# Designing an Antibody Fv against Dynein Light Chain Roadblock

Target, dynein light chain roadblock: MSEVEETLKRIQSHKGVLGVIVVNQEGIPIRTTMDNATTVQYAGLLHSLTAKTRVTVRDLDPMNELYFLRIRTKKHEIMVAPDKDYLLIVVQNPSSNS

Starting antibody Fv, heavy chain (HC) and light chain (LC), each numbered sequentially: VH: QVQLVQSGAEVKKPGSSVKVSCKASGYTLRKSATHWVRQAPGQGLEWMGVIRLAFDTTDYNQRFKGRVTITADESTSTAYMELSSLRSEDTAVYYCAREQTGKPGMDYWGQGTLVTVSS VL: DIVMTQTPLSLSVTPGQPASISCRSSRSLAVSDFLNTLHWYLQKPGQSPQLLIYKVSERFIGVPDRFSGSGSGTDFTLKISRVEAEDVGVYYCSQDLLKPQTFGQGTKLEIK

Structure prediction before any mutation:
């Protein structure tokens, strides 16, 4: 718990970070800096996408594994990283202009 | 002192549009979300939508699809809600309300703006 | 849309007596111990709504401790341990689990 809190604080301090969500293995958000509805929406969709991406990486090379997923959109950049028992989702400015 | 001050009452004809303003003081619009909620006479509360400037997003209640536009002007610290194609059923008090980042719930509300739609 | 149903719709209470308001959601609001998506508002006569309880049980600043919220899943309760004259108004529950946010139909509290 305190290790997750310290990691959240460190990430939130980075320039351009708009929000952080921590999701458990079941896709349930357990920490967030964003609104409830956005948190639930992002957690569900990105957990599902990450699961499919893991399969794709393993299908391409069974000896490989997914370390992180970076999605750049018109409005945001979203970084999704598995970390042991958690999925870390970071929403940030796409060019770090702020 | 957190305060939201809305524009005055309006009387509109069916088919026209209304734009209600909500001037915020005591906080920064970008660090919060601004919600719009309406209340028809003698009725309950109905959520219309929200603008989150930091995320560059707006979200709308699908019941108003295509009729509601929520905007904000950071230089004047003012949020706006425009409702088009007005109907008599749109007669209501319209509220703006603040939600702080990381603290769910609409903690401070404007005084309300009565919009009356009559032929 | 998640439908929020309040009971009773009206209640009349002798000053100093307890009051209890129920709010039921059409689907579970349970997400985790840390993400609570049920909130309560009070609209006093002639006033804008004001935040009373957020995240099921957290009192907003300045709210007296005679107000308490509880519940989980689909069933939530607002309790007032001793009703005072200033508590008169309409109480609304709301959910922000899914868009659109929705409110209960309101519970009018009056003093006998």
């Amino acid at each position: 718990m305190s290790e997750v809190e310290e990691t959240l604080k460190r990430i939130q301090s980075h320039k351009g970070v708009l929000g952080v969500i921590v999701v458990n293995q079941e896709g349930i958000p357990i920490r967030t800096t964003m609104d409830n509805a956005t948190t639930v929406q992002y957690a569900g969709l990105l957990h599902s996408l990450t699961a499919k991406t893991r399969v794709t990486v393993r299908d391409l090379d069974p000896m490989n594994e997914l370390y992180f997923l970076r999605i750049r959109t018109k409005k945001h950049e979203i970084m999704v990283a598995p970390d042991k028992d958690y999925l870390l989702i970071v929403v940030q400015n796409p060019s770090s202009n702020s | 002192q957190v305060q939201l001050v809305q524009s005055g009452a309006e009387v509109k004809k069916p088919g026209s549009s209304v734009k209600v303003s909500c001037k915020a003081s005591g906080y920064t619009l970008r660090k919060s979300a601004t919600h719009w909620v309406r209340q028809a006479p003698g009725q309950g509360l109905e959520w219309m939508g929200v603008i989150r400037l930091a995320f560059d997003t707006t979200d709308y209640n699908q019941r108003f699809k295509g009729r509601v536009t929520i905007t904000a002007d950071e230089s004047t610290s003012t949020a706006y809600m425009e409702l088009s194609s007005l109907r008599s059923e749109d007669t209501a008090v319209y509220y703006c309300a603040r939600e702080q980042t990381g603290k769910p719930g609409m903690d401070y509300w404007g005084q309300g703006t009565l919009v009356t739609v009559s032929s | 849309d998640i439908v929020m149903t309040q009971t009773p719709l009206s209640l009349s209470v002798t000053p100093g007596q307890p009051a209890s308001i129920s709010c039921r959601s059409s689907r579970s609001l349970a997400v985790s111990d840390f993400l609570n998506t049920l909130h309560w508002y009070l609209q006093k006569p002639g006033q804008s709504p004001q935040l009373l309880i957020y995240k099921v049980s957290e009192r907003f600043i300045g709210v007296p401790d005679r107000f308490s919220g509880s519940g989980s899943g689909t069933d939530f309760t607002l309790k007032i341990s001793r009703v005072e004259a200033e508590d008169v108004g309409v109480y609304y529950c709301s959910q922000d689990l899914l868009k659109p946010q929705t409110f209960g139909q309101g519970t009018k509290l009056e003093i006998k």

The structures and binding effects described here are plausible, but all were computed, none measured.

## The CDR-H2 tip and the light-chain loops

Round 1 combined three substitutions: HC phenylalanine 55 to leucine and HC threonine 57 to valine, both in CDR-H2, and LC serine 32 to leucine in CDR-L1. Together they were predicted to weaken binding greatly, so the starting design stood. There, HC Phe55 packed on target Leu18 and Met34 and its backbone hydrogen-bonded to target His76, HC Thr57 made only slight contact with His76, and the LC Ser32 side chain hydrogen-bonded to the backbone of target Pro29. The model could not place the variant reliably, so its new contacts are unknown. One possible factor is that leucine, unlike serine, has no side-chain group able to hydrogen-bond to Pro29, but the round does not separate the three changes.

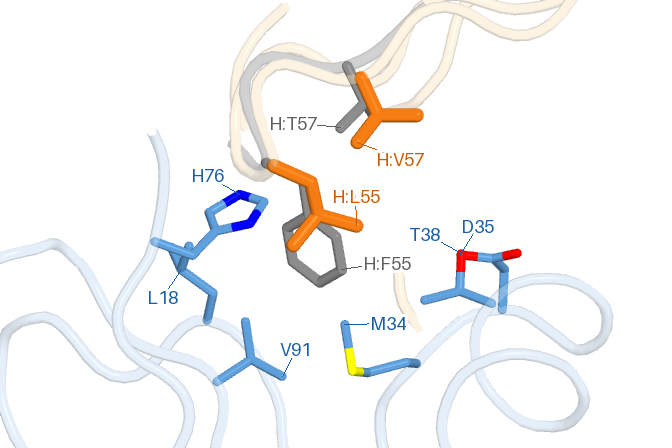
HC phenylalanine 55 to leucine and threonine 57 to valine, with the old side chains in gray, the new ones in orange and target residues, including Leu18, Met34 and His76, in blue. Here and below, any dashes link polar atoms that lie close in one sampled model; the text counts only contacts that most of the models share.

Round 2 made one substitution in CDR-L1, LC threonine 37 to glycine. Predicted binding was stronger, and glycine was carried forward. LC Thr37 had packed on target Asn36, whereas Gly37 only grazed it. Other light-chain contacts shifted: Ser32 now packed on Pro29, Leu97 moved its packing from Val40 to Asn36, and Lys99 gained a hydrogen bond to Gln41, while Val31 lost its packing on Pro29. Removing a side chain may have let its neighbors settle differently, though the contacts do not prove it.

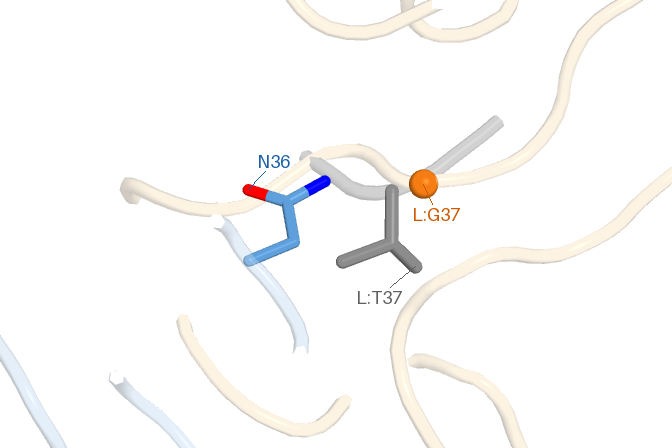
LC threonine 37 to glycine, beside target Asn36.

Round 3 brought four substitutions: HC leucine 29 to phenylalanine in CDR-H1, HC alanine 54 to glutamate in CDR-H2, LC glycine 37 to alanine in CDR-L1 and LC lysine 99 to threonine in CDR-L3. The combination was expected to be a much weaker binder, and none of it was kept. In the best design so far, HC Leu29 had no steady contact with the target, HC Ala54 lightly touched Leu18, and LC Gly37 lightly touched Asn36. LC Lys99 did more, packing on Ala37 and hydrogen-bonding to Gln41. Threonine is shorter than lysine and may not reach as far, but without a trustworthy pose for the variant, the cause stays open.

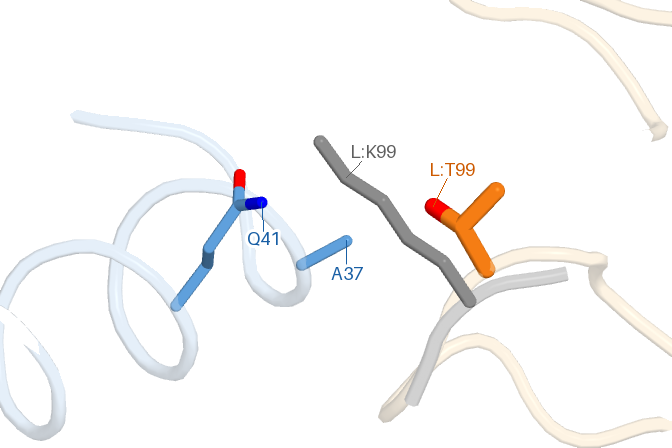
LC lysine 99 to threonine, with the variant laid onto the earlier design's pose near target Ala37 and Gln41.

Round 4 returned to CDR-H2 with a single substitution, HC phenylalanine 55 to asparagine. Predicted affinity was lower, and phenylalanine stayed. The backbone hydrogen bond from position 55 to target His76 survived, but the packing on Leu18 and Met34 disappeared. Asparagine is polar, so it probably could not replace the hydrophobic contact that the aromatic ring had made.

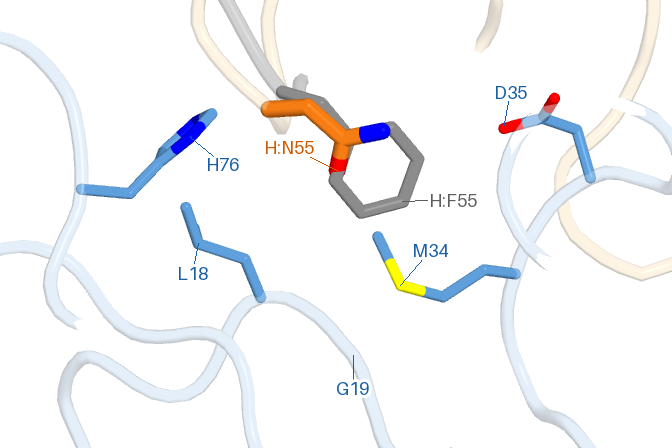
HC phenylalanine 55 to asparagine, with target Leu18, Met34 and His76 among the residues drawn.

## CDR-L1 beside CDR-L3

Round 5 paired LC glycine 37 to threonine with LC lysine 99 to histidine. The pair was predicted to be deleterious, and the best design so far was unchanged. Thr37 packed on target Asn36 again, and His99 still packed on Ala37 but lost the hydrogen bond that Lys99 had made to Gln41. Elsewhere in the light chain, Val31 regained Pro29 and Leu97 went back to Val40, while Ser32 lost Pro29, Leu35 lost Thr39 and Leu97 lost Asn36. Restoring threonine thus undid much of the rearrangement seen in round 2, which may be part of the reason, although histidine 99 cannot be excluded.

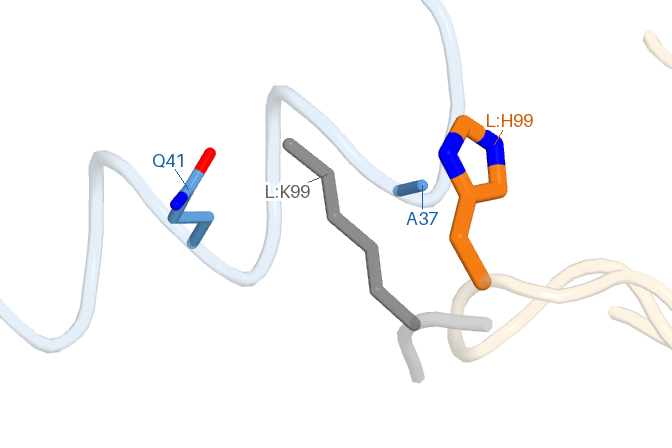
LC lysine 99 to histidine, near target Ala37 and Gln41.

Round 6 placed arginine at the same two light-chain positions: LC glycine 37 to arginine and LC lysine 99 to arginine. Binding was predicted to be far weaker, and neither change was retained. Gly37 had only brushed Asn36, while Lys99 had packed on Ala37 and bonded to Gln41. Arginine 99 keeps lysine's positive charge, so the larger break with the past was at position 37, where a long, charged side chain replaced none at all. That may have been hard to accommodate, but the variant had no dependable pose to confirm it.

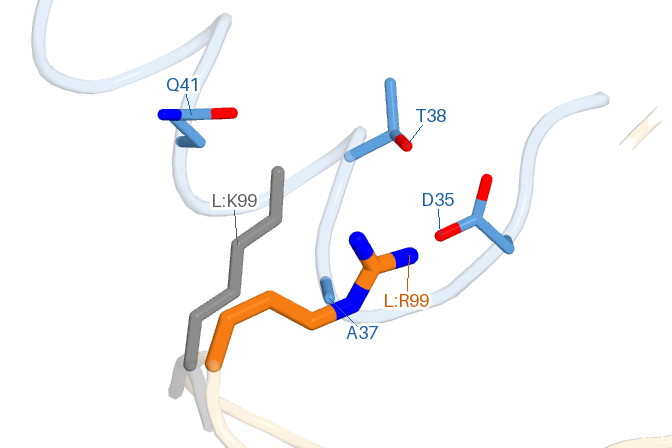
LC lysine 99 to arginine, with the variant laid onto the earlier design's pose near target residues including Ala37 and Gln41.

## The hydrophobic contacts of CDR-H2 and CDR-L1

Round 7 joined HC phenylalanine 55 to leucine with LC phenylalanine 34 to isoleucine. Together they were predicted to strengthen binding, and both were carried forward. HC Leu55 kept everything Phe55 had: packing on target Leu18 and Met34, and the backbone hydrogen bond to His76. LC Phe34 had packed on Ile30 and Arg31; Ile34 touched those and also Pro29 and Thr32. Leucine is hydrophobic like phenylalanine, which plausibly explains why position 55 tolerated the exchange. The same leucine had been present in round 1, so it was probably not the whole problem there. How much each change contributed here is unresolved.

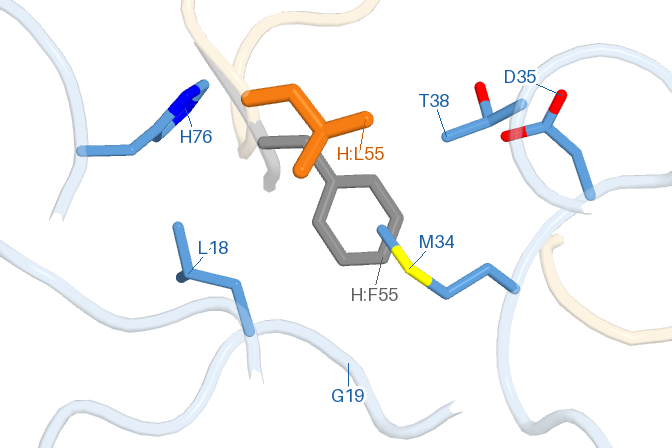
HC phenylalanine 55 to leucine, with target Leu18, Met34 and His76 among the residues drawn.

Round 8 changed four light-chain residues: isoleucine 34 to glutamate, leucine 35 to isoleucine and asparagine 36 to valine in CDR-L1, and lysine 99 to leucine in CDR-L3. The set was expected to be a stronger binder, and all four were kept. Glu34 retained packing only on target Arg31 and sat near Glu5, an unfavorable pairing of like charges. Ile35, by contrast, packed on Pro29, Ile30, Arg31 and Thr32, where Leu35 had packed on Pro29 and Thr39. Val36 made a backbone hydrogen bond to target Asn36, and Leu99 held Ala37 without the bond to Gln41. HC Arg52 also gained a hydrogen bond to Thr38. The broader hydrophobic contact at position 35 may have helped, but the four effects cannot be separated.

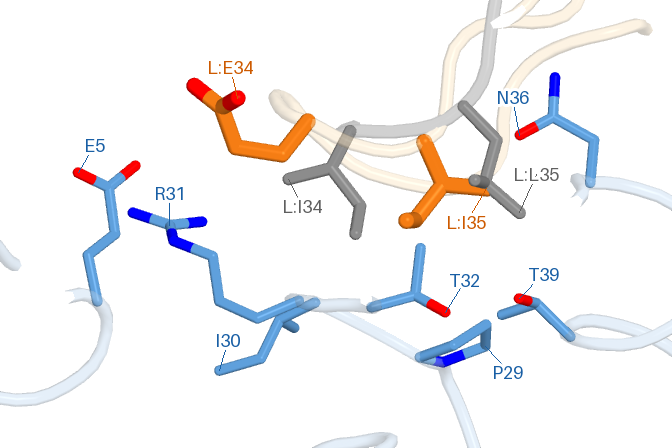
LC leucine 35 to isoleucine and isoleucine 34 to glutamate, with target Glu5, Pro29, Ile30, Arg31 and Thr32 among the residues drawn.

## The charged contacts of CDR-H2, and CDR-L3

Round 9 combined HC arginine 52 to lysine and HC aspartate 56 to glutamate in CDR-H2, HC threonine 101 to serine in CDR-H3, and LC leucine 97 to alanine in CDR-L3. Predicted binding was much weaker, and all four were dropped. HC Arg52 had formed a salt bridge with target Asp35 and a hydrogen bond to Thr38; HC Asp56 had packed on Lys75 and bonded to it through its backbone. HC Thr101 had lightly touched Thr33, and LC Leu97 had packed on Asn36. Both CDR-H2 changes preserved charge, so charge alone does not account for the loss. With no reliable pose, the contacts offer no further explanation.

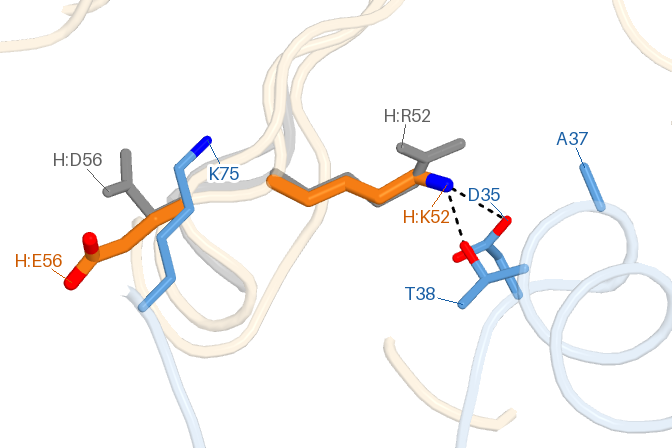
HC arginine 52 to lysine and aspartate 56 to glutamate, near target residues including Asp35, Thr38 and Lys75.

Round 10 tested one substitution in CDR-L3, LC leucine 97 to tyrosine. It was predicted to weaken binding, and leucine remained. Tyr97 packed on target Val40 instead of Asn36. LC Val31 gained packing on Ile28, but HC Arg52 lost its hydrogen bond to Thr38. Tyrosine is much larger than leucine, and its bulk may have forced the shift away from Asn36.

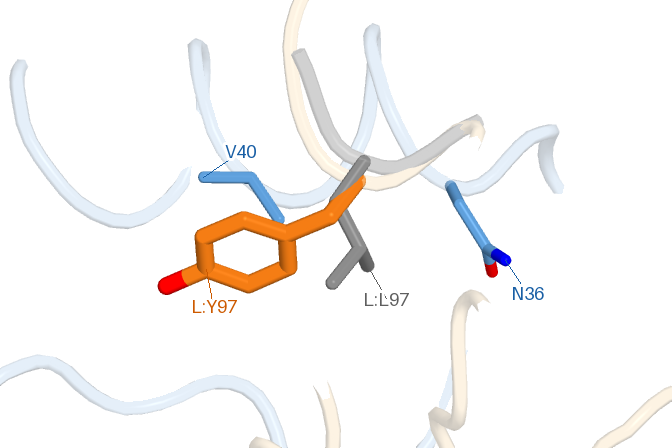
LC leucine 97 to tyrosine, between target Asn36 and Val40.

## CDR-H3 and the core of CDR-L1

Round 11 paired HC glycine 102 to threonine in CDR-H3 with LC serine 32 to phenylalanine in CDR-L1. The pair was predicted to be strongly deleterious, and neither went forward. HC Gly102 had shared a backbone-to-backbone hydrogen bond with target Thr33; Thr102 had no steady contact. LC Phe32 still packed on Ile30 but lost the side-chain hydrogen bond to the backbone of Pro29, which phenylalanine's nonpolar side chain cannot make. HC Arg52 again lost its bond to Thr38. Either substitution, or both, could be responsible.

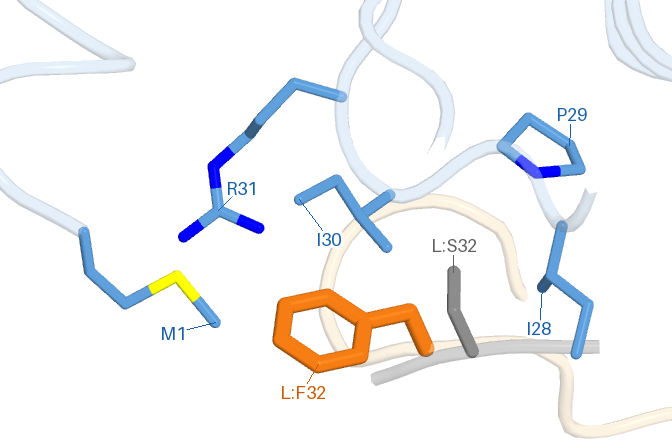
LC serine 32 to phenylalanine, with target Pro29 and Ile30 among the residues drawn.

Round 12 made four substitutions: HC alanine 54 to glycine, HC proline 104 to isoleucine, LC isoleucine 35 to leucine and LC glycine 37 to alanine. Predicted affinity was far lower, and the best design so far stood. HC Ala54 and Pro104 had made only glancing contact, with target Leu18 and Asn36 respectively, as had LC Gly37 with Asn36. LC Ile35 was the substantial contact, packing on Pro29, Ile30, Arg31 and Thr32. Yet leucine is about as large and hydrophobic as isoleucine, and the variant could not be placed with confidence, so the size of the drop is unexplained.

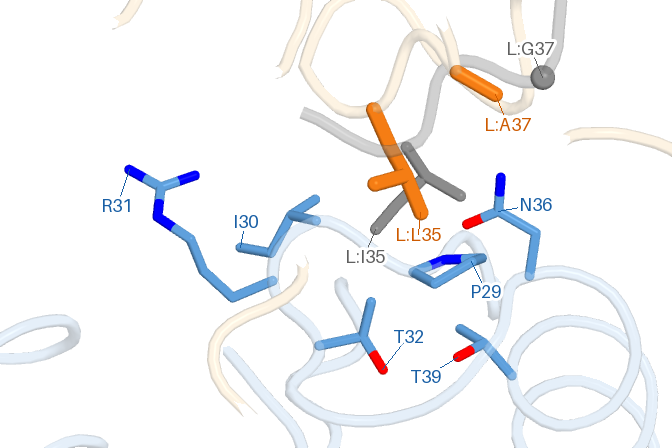
LC isoleucine 35 to leucine and glycine 37 to alanine, near target residues including Pro29, Ile30, Arg31, Thr32 and Asn36.

Round 13 altered three light-chain residues: valine 31 to leucine, isoleucine 35 to phenylalanine and leucine 99 to proline. The trio was expected to be a far weaker binder and was rejected. Leu31 kept Pro29 and added Val40. Phe35 packed on Pro29, Thr32, Asn36, Thr39 and Val40, but no longer on Ile30 or Arg31. Pro99 still packed on Ala37. Nearby, Ser32 lost Ile30 and Glu34 lost Arg31, and HC Arg52 lost Thr38. The larger phenylalanine may have displaced its neighbors, so that new packing came at the cost of old.

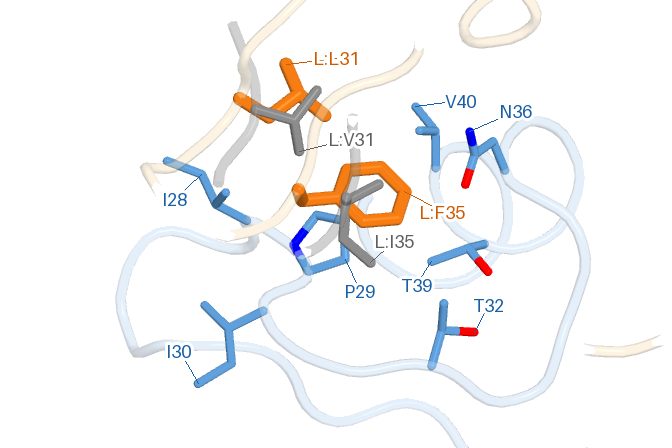
LC isoleucine 35 to phenylalanine and valine 31 to leucine, near target residues including Pro29, Ile30, Thr32 and Val40.

## CDR-H2 and CDR-H3

Round 14 made one substitution in CDR-H2, HC leucine 53 to proline. It was predicted to be neutral, and leucine was kept. Neither residue had a steady contact with the target, which fits the result. HC Arg52 lost its hydrogen bond to Thr38 without a predicted penalty, so that bond may matter little.

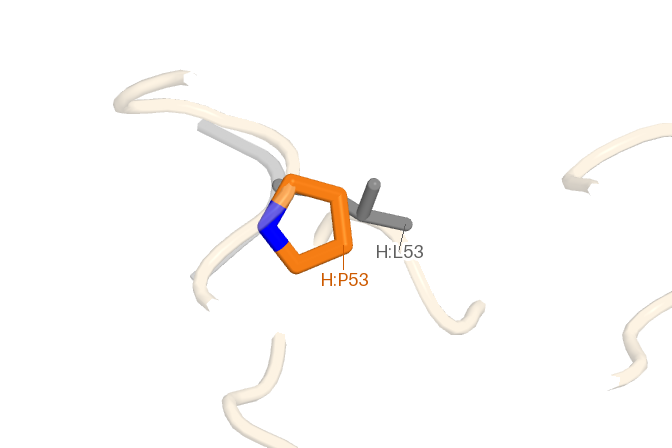
HC leucine 53 to proline, with no target residue close enough to be drawn.

Round 15 combined HC leucine 29 to phenylalanine in CDR-H1, HC threonine 101 to glutamine in CDR-H3 and LC leucine 98 to tyrosine in CDR-L3. The combination was predicted to be beneficial, and all three were carried forward. HC Phe29, like Leu29, had no steady contact. HC Thr101 had barely met target Thr33, whereas the Gln101 side chain hydrogen-bonded to the backbones of Leu18 and Thr33. LC Tyr98 packed on Val40, which Leu98 had not. The bond from HC Arg52 to Thr38 was absent here too. Glutamine's longer polar side chain probably helped it reach those backbones, though the gain belongs to the trio.

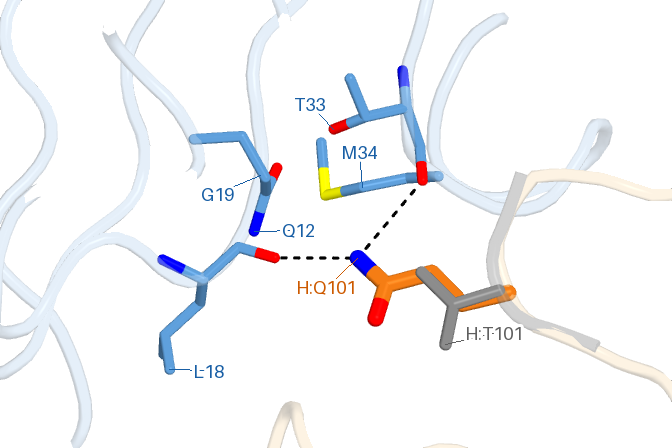
HC threonine 101 to glutamine, with target Leu18 and Thr33 among the residues drawn.

Round 16 substituted HC glycine 102 with asparagine in CDR-H3. Predicted binding was essentially unchanged, and glycine stayed. Gly102 had lightly touched target Thr33 and Met34; Asn102 lightly touched Thr33 alone. So little contact was at stake that a neutral result is unsurprising.

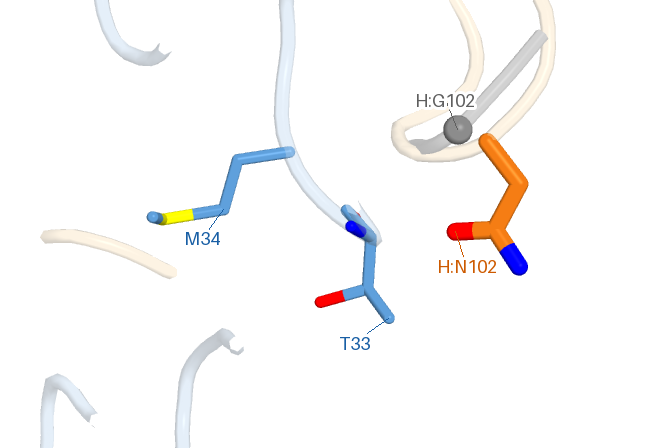
HC glycine 102 to asparagine, beside target Thr33 and Met34.

The best design overall was therefore the one from round 15, predicted to bind far more strongly than the starting Fv.

Final Fv, HC and LC: VH: QVQLVQSGAEVKKPGSSVKVSCKASGYTFRKSATHWVRQAPGQGLEWMGVIRLALDTTDYNQRFKGRVTITADESTSTAYMELSSLRSEDTAVYYCAREQQGKPGMDYWGQGTLVTVSS VL: DIVMTQTPLSLSVTPGQPASISCRSSRSLAVSDEIVGLHWYLQKPGQSPQLLIYKVSERFIGVPDRFSGSGSGTDFTLKISRVEAEDVGVYYCSQDLYLPQTFGQGTKLEIK

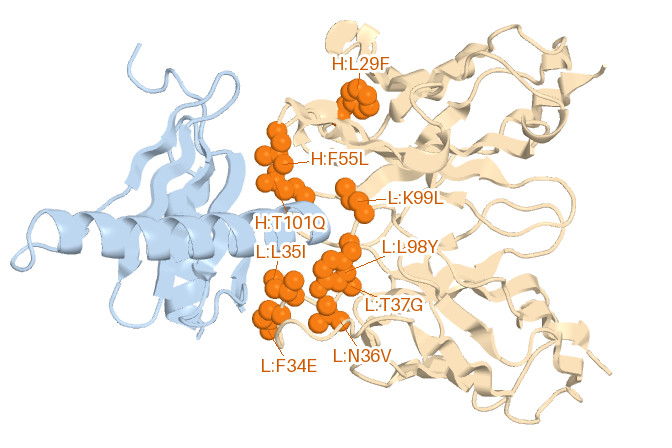
The whole final complex, with the target in pale blue, the binder in pale orange and the side chains that differ from the start as orange spheres.

## What this target wants from a binder

The predictions favor a hydrophobic side chain at HC position 55, against target Leu18 and Met34. Phenylalanine and leucine both served there, while asparagine, tested alone, did not. Beside it, HC Arg52 pairs with Asp35 and HC Asp56 with Lys75; both are worth keeping, though they were challenged only together and in a larger set. In CDR-H3, a glutamine at 101 that can reach the target's backbone looks promising, but it was never tested alone.

In the light chain, the clearest preference is for glycine at 37: it beat threonine directly, and alanine, arginine and threonine all appeared in losing combinations. Leucine suits 97, where tyrosine alone was worse. Isoleucine at 35, leucine at 99 and tyrosine at 98 came in with winning sets, so their individual value is less certain. Serine at 32 deserves caution, since both hydrophobic replacements accompanied large predicted losses. LC Asp96, never varied, holds target Asn36 and Ala37 in the final model.

What to avoid, on this evidence, is a polar residue at HC 55, a side chain at LC 37, and extra bulk at LC 97. More contacts are not enough by themselves, as round 13 showed. HC 53 appears tolerant, and HC 102 accepted asparagine, though threonine there was part of a failed pair.